# Fitting a minibinder to the tryptophans of a bacterial cereblon

Tryptophan is the signature residue of this site on a cereblon family protein from Salidesulfovibrio. Three of them cluster among other aromatic side chains, facing a 65-residue helical minibinder.

Target sequence: MPTSQTVETHYLLKGAPEPNRDSPRPEEGLDDGQGGRRVFICRSCGNRITSAAAAMAVNGKHKHTFFNPHGYVFELGCFSSAPGTIRVGPASPEFTWFSGHTWQTLVCGRCNIHIGWHYQADSGSGFYGLILPQVAEVDEDGA

Starting binder: QSLEEEVIEKYVKKYGAKSIGPANMYPAIQMTKRVAKERGIKMSNKEIYKLVFKMFEELIKRAKQ

The predicted pose of the binder on its target:
Amino acid sequence: MPTSQTVETHYLLKGAPEPNRDSPRPEEGLDDGQGGRRVFICRSCGNRITSAAAAMAVNGKHKHTFFNPHGYVFELGCFSSAPGTIRVGPASPEFTWFSGHTWQTLVCGRCNIHIGWHYQADSGSGFYGLILPQVAEVDEDGA
Amino acid sequence: QSLEEEVIEKYVKKYGAKSIGPANMYPAIQMTKRVAKERGIKMSNKEIYKLVFKMFEELIKRAKQ
């Protein structure tokens, strides 16, 4: 448990700049889901994209993995809001990953890189699917 | 041959005309960037996305005959 070695090549214990690894669990009640001060920023430009508190489950899961036949793997995190983003282009039902939802391209509101999709159901509910490798989860505190 | 025509041609050759939709946004964006770079054309992200959206619309139309 308290091994300070970096055997996992990609997730360091505490404060690693690596995105999207398990929160370390040395001193906090991790079962509460916490994220009150954690935010996701655009990995390309640092723009604040959303709060970790906006994370939600869709079809029983927060994280959804999709791939295409050409070898691209997409890991999406689902969020109820993404104020740092802009929706661009048309909404479309074609080839949607989430049945009953249209998808619309979502870009970083500052640098406009492709960062995910907004999904909208006929029932009026919607959610944001962020491409997790395109964002970094960080503490919002000033130091 | 226009930039759009070349991107569509190379994209279809590499990925096939059925490579449409959200799973293919990233490779479509990268192909657009590559072709533009080869021509010395600067494109903003918004211009790249417009080309990709137009390409997907055309490929959908072709699939419907």

Every structure and outcome here is a model's prediction, untested by experiment. Each mutant is made from, and compared with, the current lead. Residues numbered above 65 are the target's; the rest are the binder's unless stated.

## 1. What do glutamine in place of Asn45 and alanine in place of Lys46 do?

In helix 3, Asn45 hydrogen-bonds to the Cys111 backbone and touches Asn112, which Lys46 only grazes. The pair is predicted to be neutral, so the lead stands. Gln45 keeps only the Asn112 contact and Ala46 has no stable partner, suggesting that the hydrogen bond matters little.

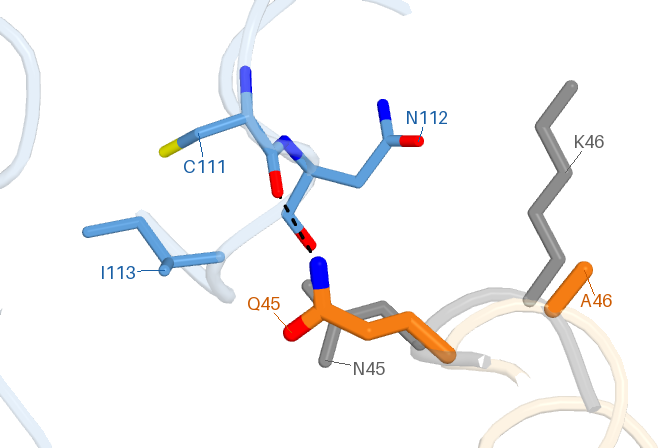
Gln45 and Ala46 near target Cys111, Asn112 and Ile113, with old side chains gray, new ones orange and target residues blue. The close-ups each come from a single predicted structure, whose polar contacts are dashed; some don't hold up in repeat predictions, and the text doesn't count them.

## 2. How about valine in place of Pro22 and glutamate in place of Tyr49?

Pro22, in helix 2, nestles among Phe95, Trp97, Trp103 and Trp117. Tyr49, in helix 3, touches Val107 and Asn112 and hydrogen-bonds to the backbone of Asn112 and His114. This mutant ranks far worse, with no reliable placement on the target. Either lost ring could be responsible.

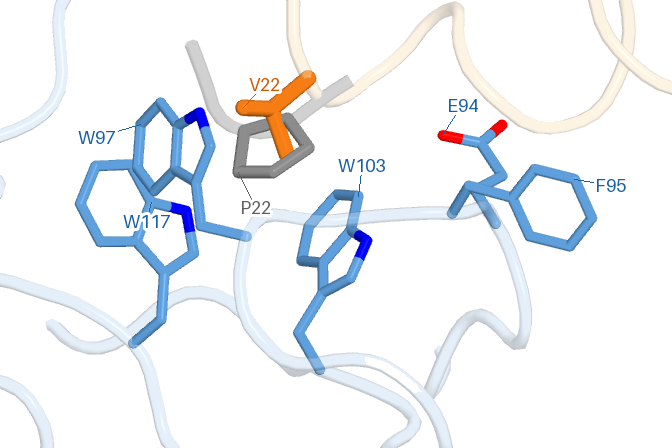
Valine at 22 with target Phe95, Trp97, Trp103 and Trp117.

## 3. Is there room for valine in place of Gly21, with asparagine in place of Lys46?

Loop residue Gly21 brushes Phe95 and Trp103, and Lys46 brushes Asn112. The mutations are expected to hurt, and the binding mode becomes uncertain. Valine may crowd the loop or resist a bend that glycine allows.

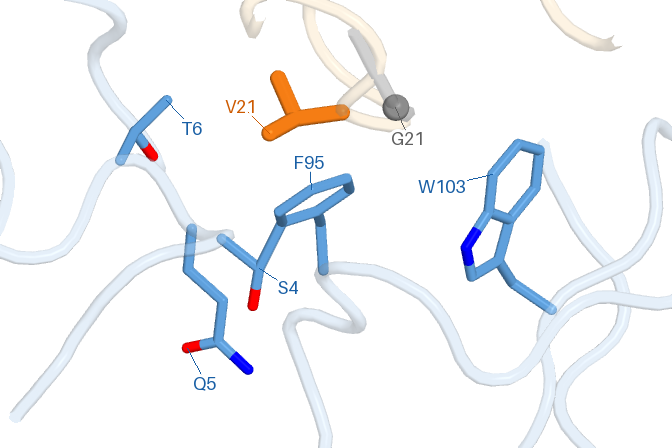
Valine at 21 with target Phe95 and Trp103.

## 4. What follows from isoleucine in place of Pro22 and glutamine in place of Tyr49?

Pro22 fills the aromatic pocket, while Tyr49 reaches the backbone around Asn112. Replacing both is predicted to be highly damaging, leaving no trustworthy complex. Even without glutamate's charge, this pair of positions fares badly.

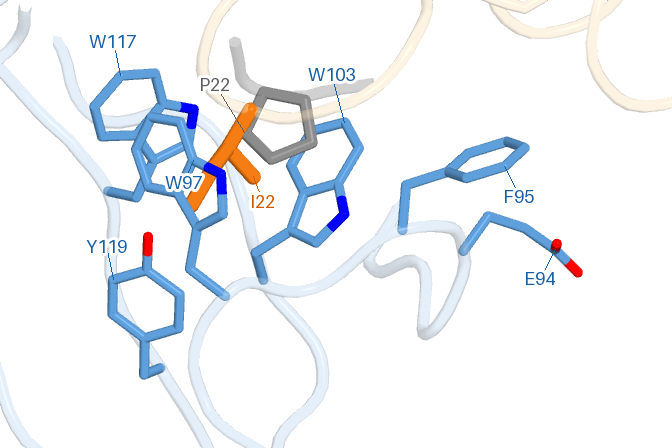
Isoleucine at 22 with target Phe95, Trp97, Trp103 and Trp117.

## 5. What about methionine in place of Ser19 and threonine in place of Pro22?

Ser19, in the loop, hydrogen-bonds to His70, and Pro22 lies against the tryptophans. The mutant ranks far worse and cannot be placed with confidence. Tyr49 is intact this time, so suspicion falls on losing proline, whose compact ring suits aromatic faces.

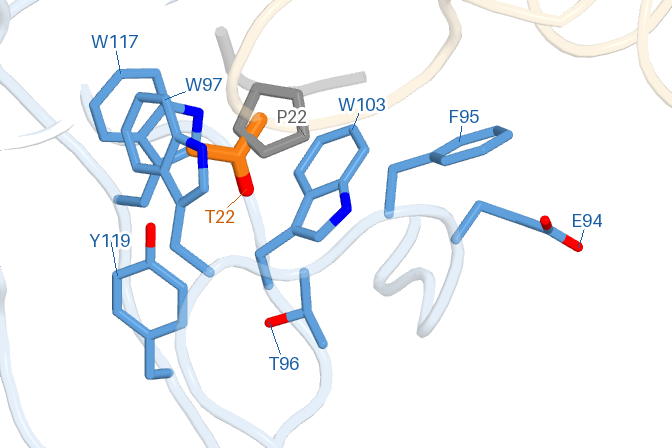
Threonine at 22 with target Phe95, Trp97, Trp103 and Trp117.

## 6. How does tyrosine in place of Pro27 fare?

Pro27, in helix 2, touches only Tyr72. The mutation is predicted to be strongly beneficial and becomes the current lead. Tyr27 packs against Asn68 and Tyr72, hydrogen-bonding to the former and to the latter's backbone. Ser19, Ala23 and Asn24 lose hydrogen bonds, while Ile20 gains Glu94 and Ala23 gains Phe74. Broader packing probably outweighs those losses.

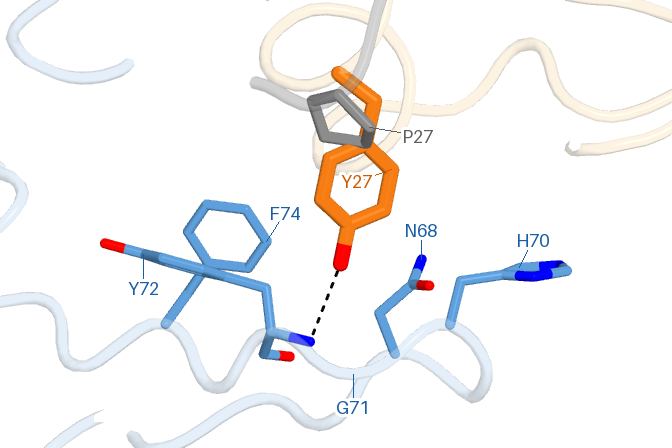
Tyrosine at 27 with target Asn68, His70 and Tyr72.

## 7. What happens with isoleucine in place of Met25 and proline in place of Tyr26?

In the current lead, Met25 rests on Trp103, and Tyr26 on Tyr72, Phe74 and His114. This mutant ranks far better and takes over. Ile25 spans Trp103 and His114, Pro26 keeps tyrosine's partners, and Ala23 regains its backbone hydrogen bond to Asn68. Both new residues are less flexible, which may steady the fit.

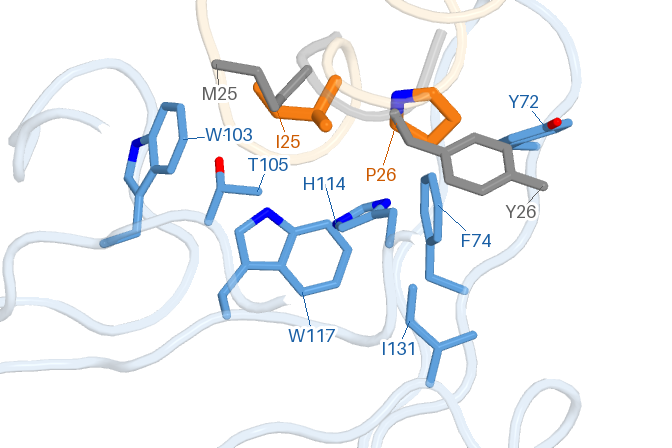
Ile25 and Pro26 with target Tyr72, Phe74, Trp103 and His114.

## 8. What do valine in place of Ala23 and valine in place of Pro26 bring?

Ala23 touches Trp97 and Asn68, bonding to the latter through its backbone; Pro26 meets Tyr72, Phe74 and His114. The pair is predicted to be deleterious. Val23 trades Trp97 and the hydrogen bond for Phe74, and Val26 trades His114 for Trp117. Branched side chains may nudge the helix out of position.

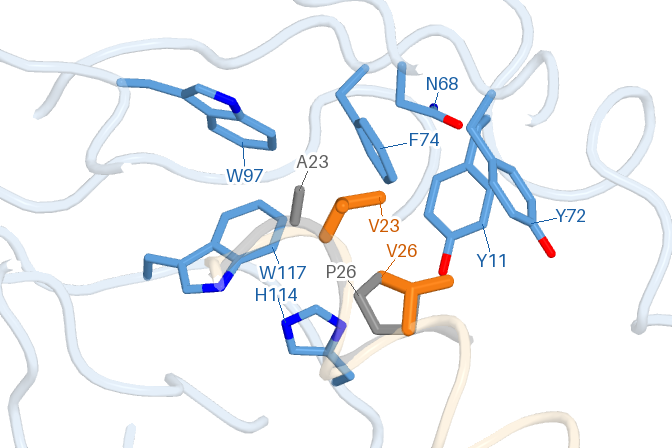
Val23 and Val26 with target Asn68, Phe74 and Trp117, the old binder overlaid on the new pose.

## 9. How do phenylalanine in place of Tyr27 and asparagine in place of Phe53 compare?

Tyr27 now packs against Asn68, His70 and Tyr72, hydrogen-bonding to the backbone of the last two. Phe53, in helix 3, covers Val88, Gly89, Pro90 and Thr105. The mutations are predicted to be tolerated, without displacing the lead. Phe27 keeps the packing but not the bonds, and Asn53 retains Gly89 and Pro90. New contacts, including Tyr49 with Val88 and Glu57 with Pro90, may compensate.

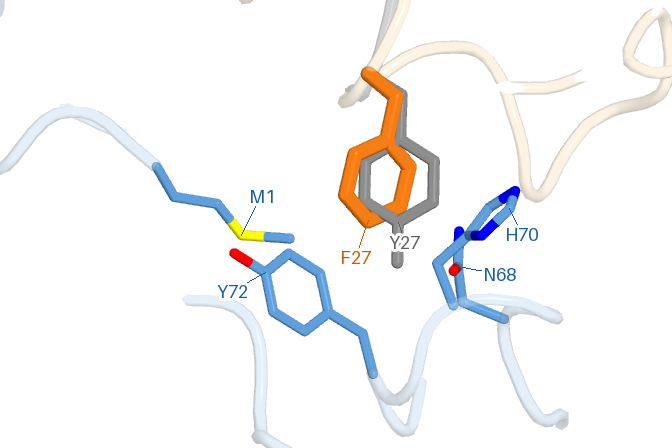
Phenylalanine at 27 with target Asn68, His70 and Tyr72, the old binder overlaid on the new pose.

## 10. What does methionine in place of Ile25 do?

Ile25 bridges Trp103 and His114. Restoring the original residue is expected to hurt badly. Met25 touches His114 and Trp117 but leaves Trp103, and Ile20, Pro26 and Tyr27 each lose an interaction. Isoleucine's branched shape seems to seat its neighbors too, at least alongside Pro26.

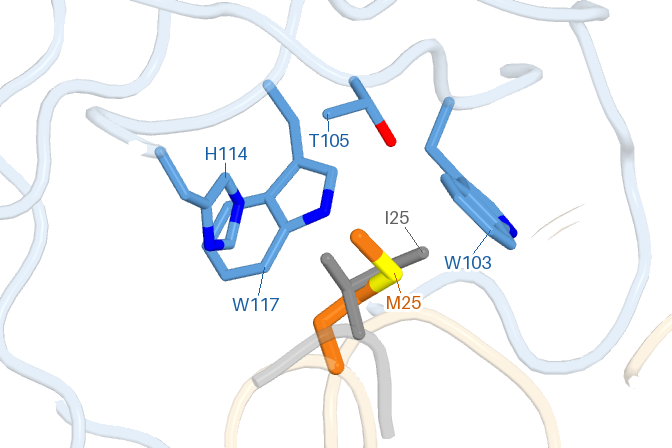
Methionine at 25 with target Trp103, His114 and Trp117.

## 11. How about tryptophan in place of Ile25 and histidine in place of Phe53?

Ile25 sits between Trp103 and His114, and Phe53 lies across the Pro90 loop. The mutant ranks far worse, with no dependable pose. Tryptophan is plausibly too bulky here, though histidine may contribute.

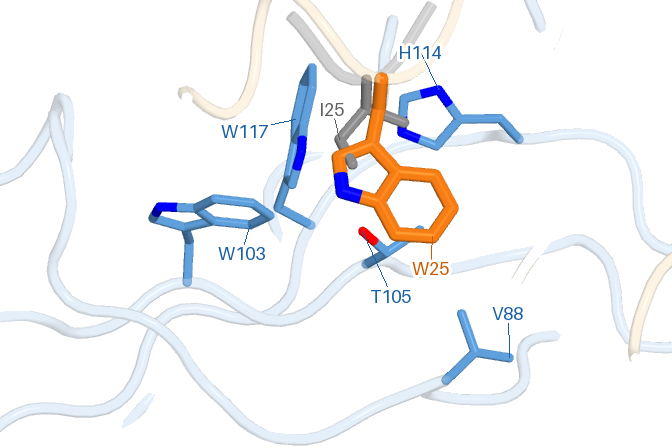
Tryptophan at 25 with target Trp103, His114 and Trp117.

## 12. What comes of phenylalanine in place of Tyr27 and tryptophan in place of Tyr49?

Both tyrosines hydrogen-bond to target backbone, Tyr27 at His70 and Tyr72, Tyr49 at Asn112 and His114. The combination is predicted to be damaging. Phe27 packs as before, without the bonds. Trp49 touches Thr105, Val107 and His114 but bonds only to Asn112. Since Phe27 appears in a neutral mutant, tryptophan is the likelier cause.

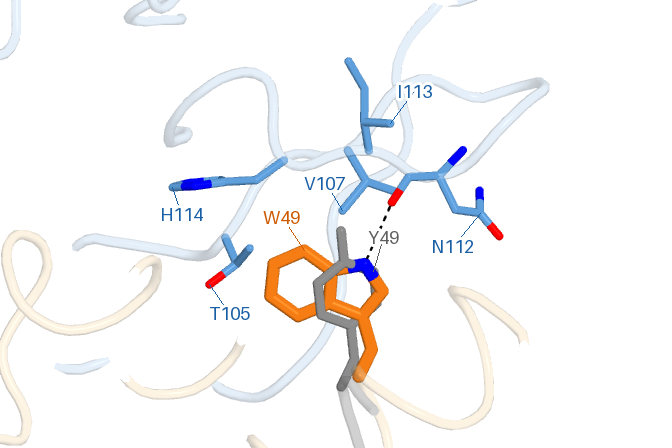
Tryptophan at 49 with target Thr105, Val107, Asn112 and His114.

## 13. What about threonine in place of Pro22 and glutamate in place of Phe56?

Pro22 and helix 3's Phe56 share Trp103 as a partner. This pair is predicted to be strongly deleterious, and the binder finds no convincing position. Polar groups probably make poor substitutes for rings on this nonpolar surface.

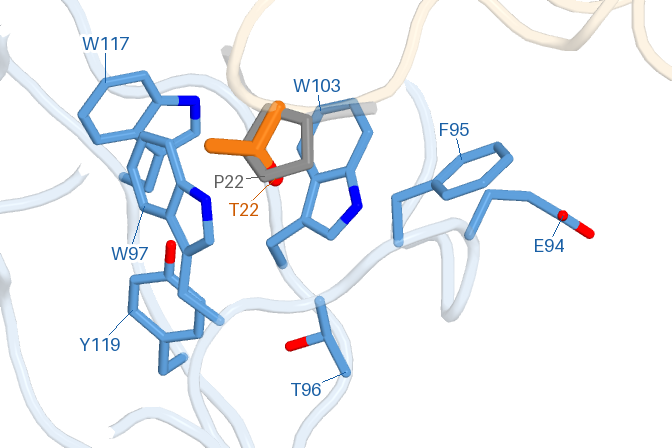
Threonine at 22 with target Trp97, Trp103 and Trp117, the mutant overlaid on the lead's pose.

## 14. How do serine in place of Pro22 and glycine in place of Pro26 fare?

Pro22 occupies the tryptophan pocket, and Pro26 adjoins Tyr72, Phe74 and His114. The mutant ranks far worse, its placement unresolved. Smaller, more flexible residues likely sacrifice both packing and backbone rigidity.

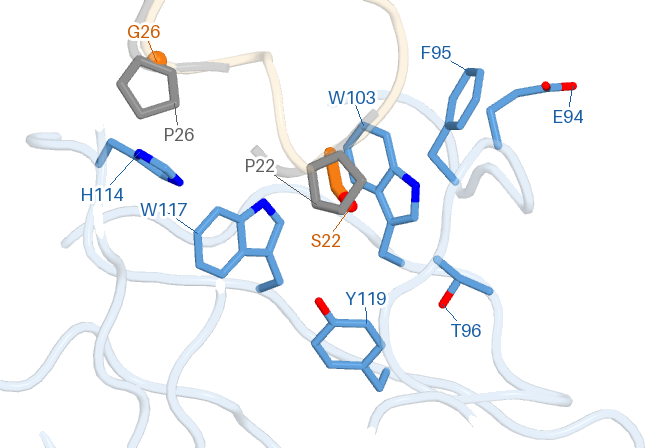
Ser22 and Gly26 with target Trp103, His114 and Trp117, the mutant overlaid on the lead's pose.

## 15. What difference does tyrosine in place of Phe53 make?

Phe53 contacts Val88, Gly89, Pro90 and Thr105. The added hydroxyl is expected to hurt. Tyr53 loses only Thr105, but so does Asn53 in a neutral mutant, so contacts alone don't explain the result.

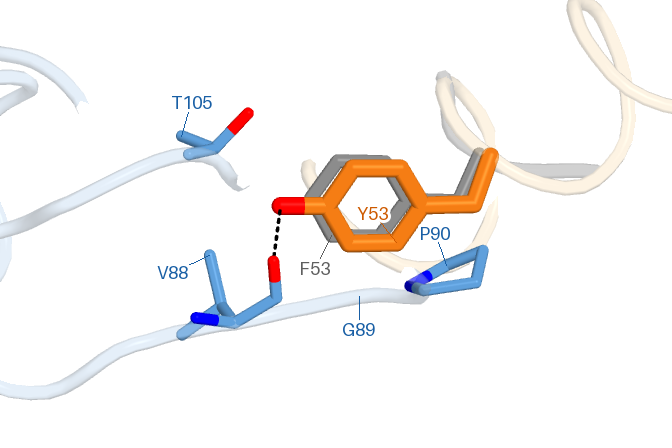
Tyrosine at 53 with target Val88, Gly89, Pro90 and Thr105.

## 16. What happens with valine in place of Ala23 and alanine in place of Lys46?

Ala23 tucks against Asn68 and Trp97, while Lys46 skims Asn112. The pair is predicted to be severely damaging. Val23 adds Phe74 but again loses the backbone hydrogen bond, and Ala46 makes no lasting contact. With Ala46 already seen in a neutral mutant, crowding by valine seems the better explanation.

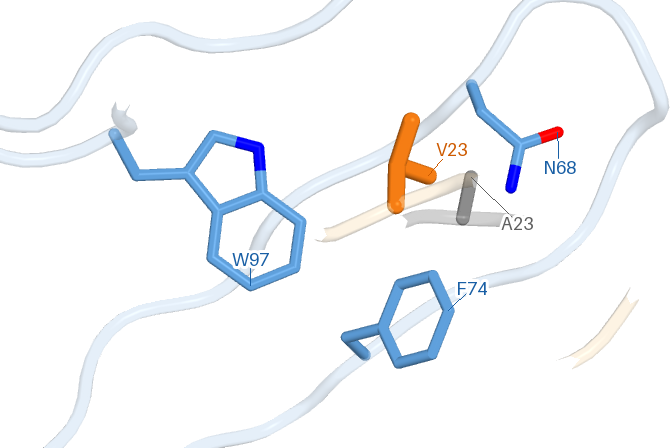
Valine at 23 with target Asn68, Phe74 and Trp97.

## 17. What do alanine in place of Asn24 and tyrosine in place of Ile25 do?

Asn24 hardly reaches Asn68, whereas Ile25 presses on Trp103 and His114. This mutant ranks far worse and yields no reliable complex. As with tryptophan, an aromatic ring may overfill position 25.

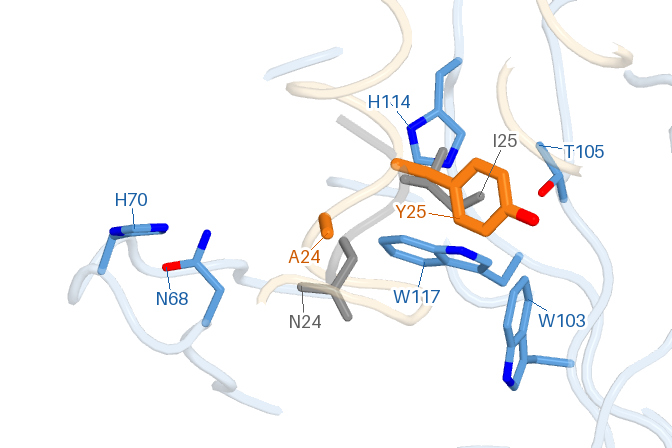
Ala24 and Tyr25 with target Asn68, Trp103 and His114.

## 18. How about proline in place of Tyr27 and leucine in place of Asn45?

Tyr27 engages Asn68, His70 and Tyr72; Asn45 bonds to the Cys111 backbone and touches Asn112. The pair is predicted to be advantageous and becomes the current lead. Pro27 touches only Tyr72, Leu45 packs against Asn112 and Ile113, and Pro22 gains Thr96. Leucine's nonpolar contact may help, or Ile25 and Pro26 may have made Tyr27 dispensable; neither mutation is tried alone here.

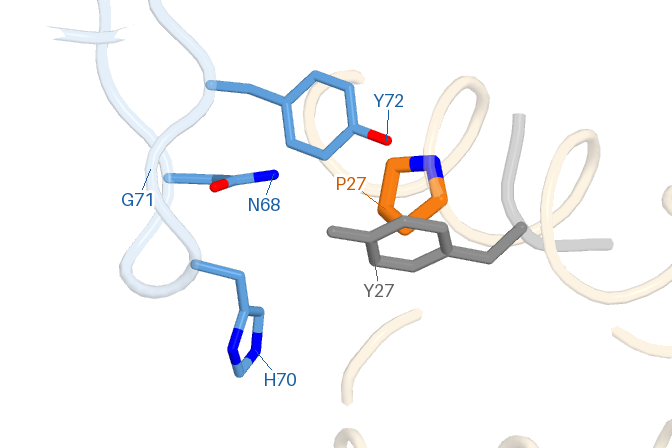
Proline at 27 with target Asn68, His70 and Tyr72.

## 19. What does methionine in place of Ile60 change?

Ile60, in helix 3, leans on Glu94. The mutation is predicted to be neutral, and the lead stays. Met60 only grazes Ser92 and Glu94, and Tyr49 loses its packing against Asn112. This edge of the interface seems forgiving.

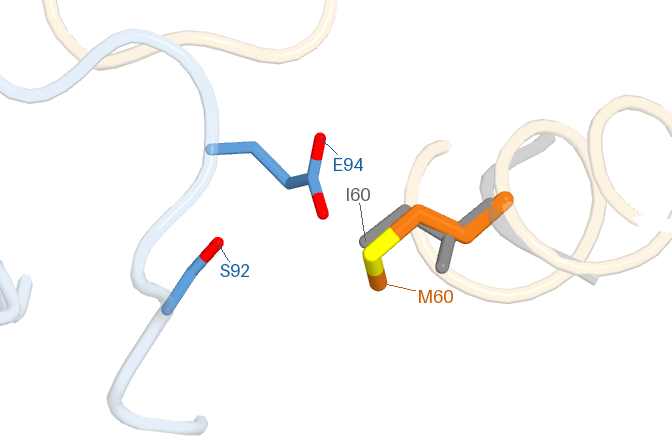
Methionine at 60 with target Ser92 and Glu94.

## What this target wants

The best design is mutant 18, which differs from the start by Ile25, Pro26 and Leu45. It ranks far better than the starting binder, with a confidently predicted interface.

Final binder: QSLEEEVIEKYVKKYGAKSIGPANIPPAIQMTKRVAKERGIKMSLKEIYKLVFKMFEELIKRAKQ

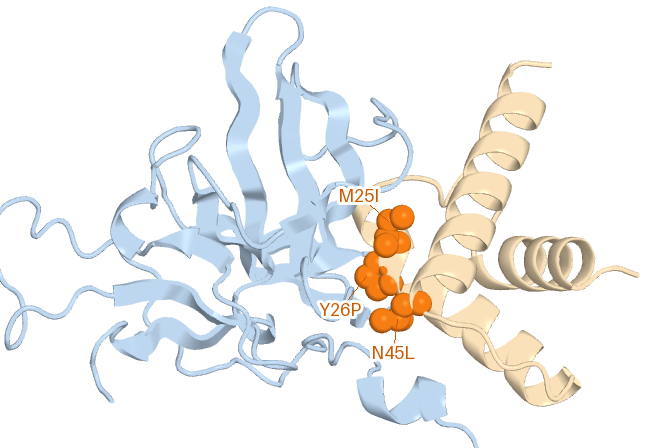
The final complex, target pale blue and binder pale orange, with side chains that differ from the start as orange spheres.

The predictions favor compact, nonpolar residues along helix 2. Pro22 fills the tryptophan pocket, and every mutant replacing it fares far worse, although each carries a second mutation. Small Ala23 fits beside Asn68 and Trp97, branched Ile25 bridges Trp103 and His114, and Pro26 meets Tyr72 and Phe74. Position 27 accepts proline or an aromatic ring, depending on context.

On helix 3, they favor Tyr49 for its backbone hydrogen bonds and Leu45 beside Ile113, with Phe53 over Pro90 and Phe56 against Trp103. They argue against valine at 21 or 23, methionine or aromatic residues at 25, tyrosine at 53, and replacing Pro22 or Tyr49, though much of that evidence comes from paired mutations.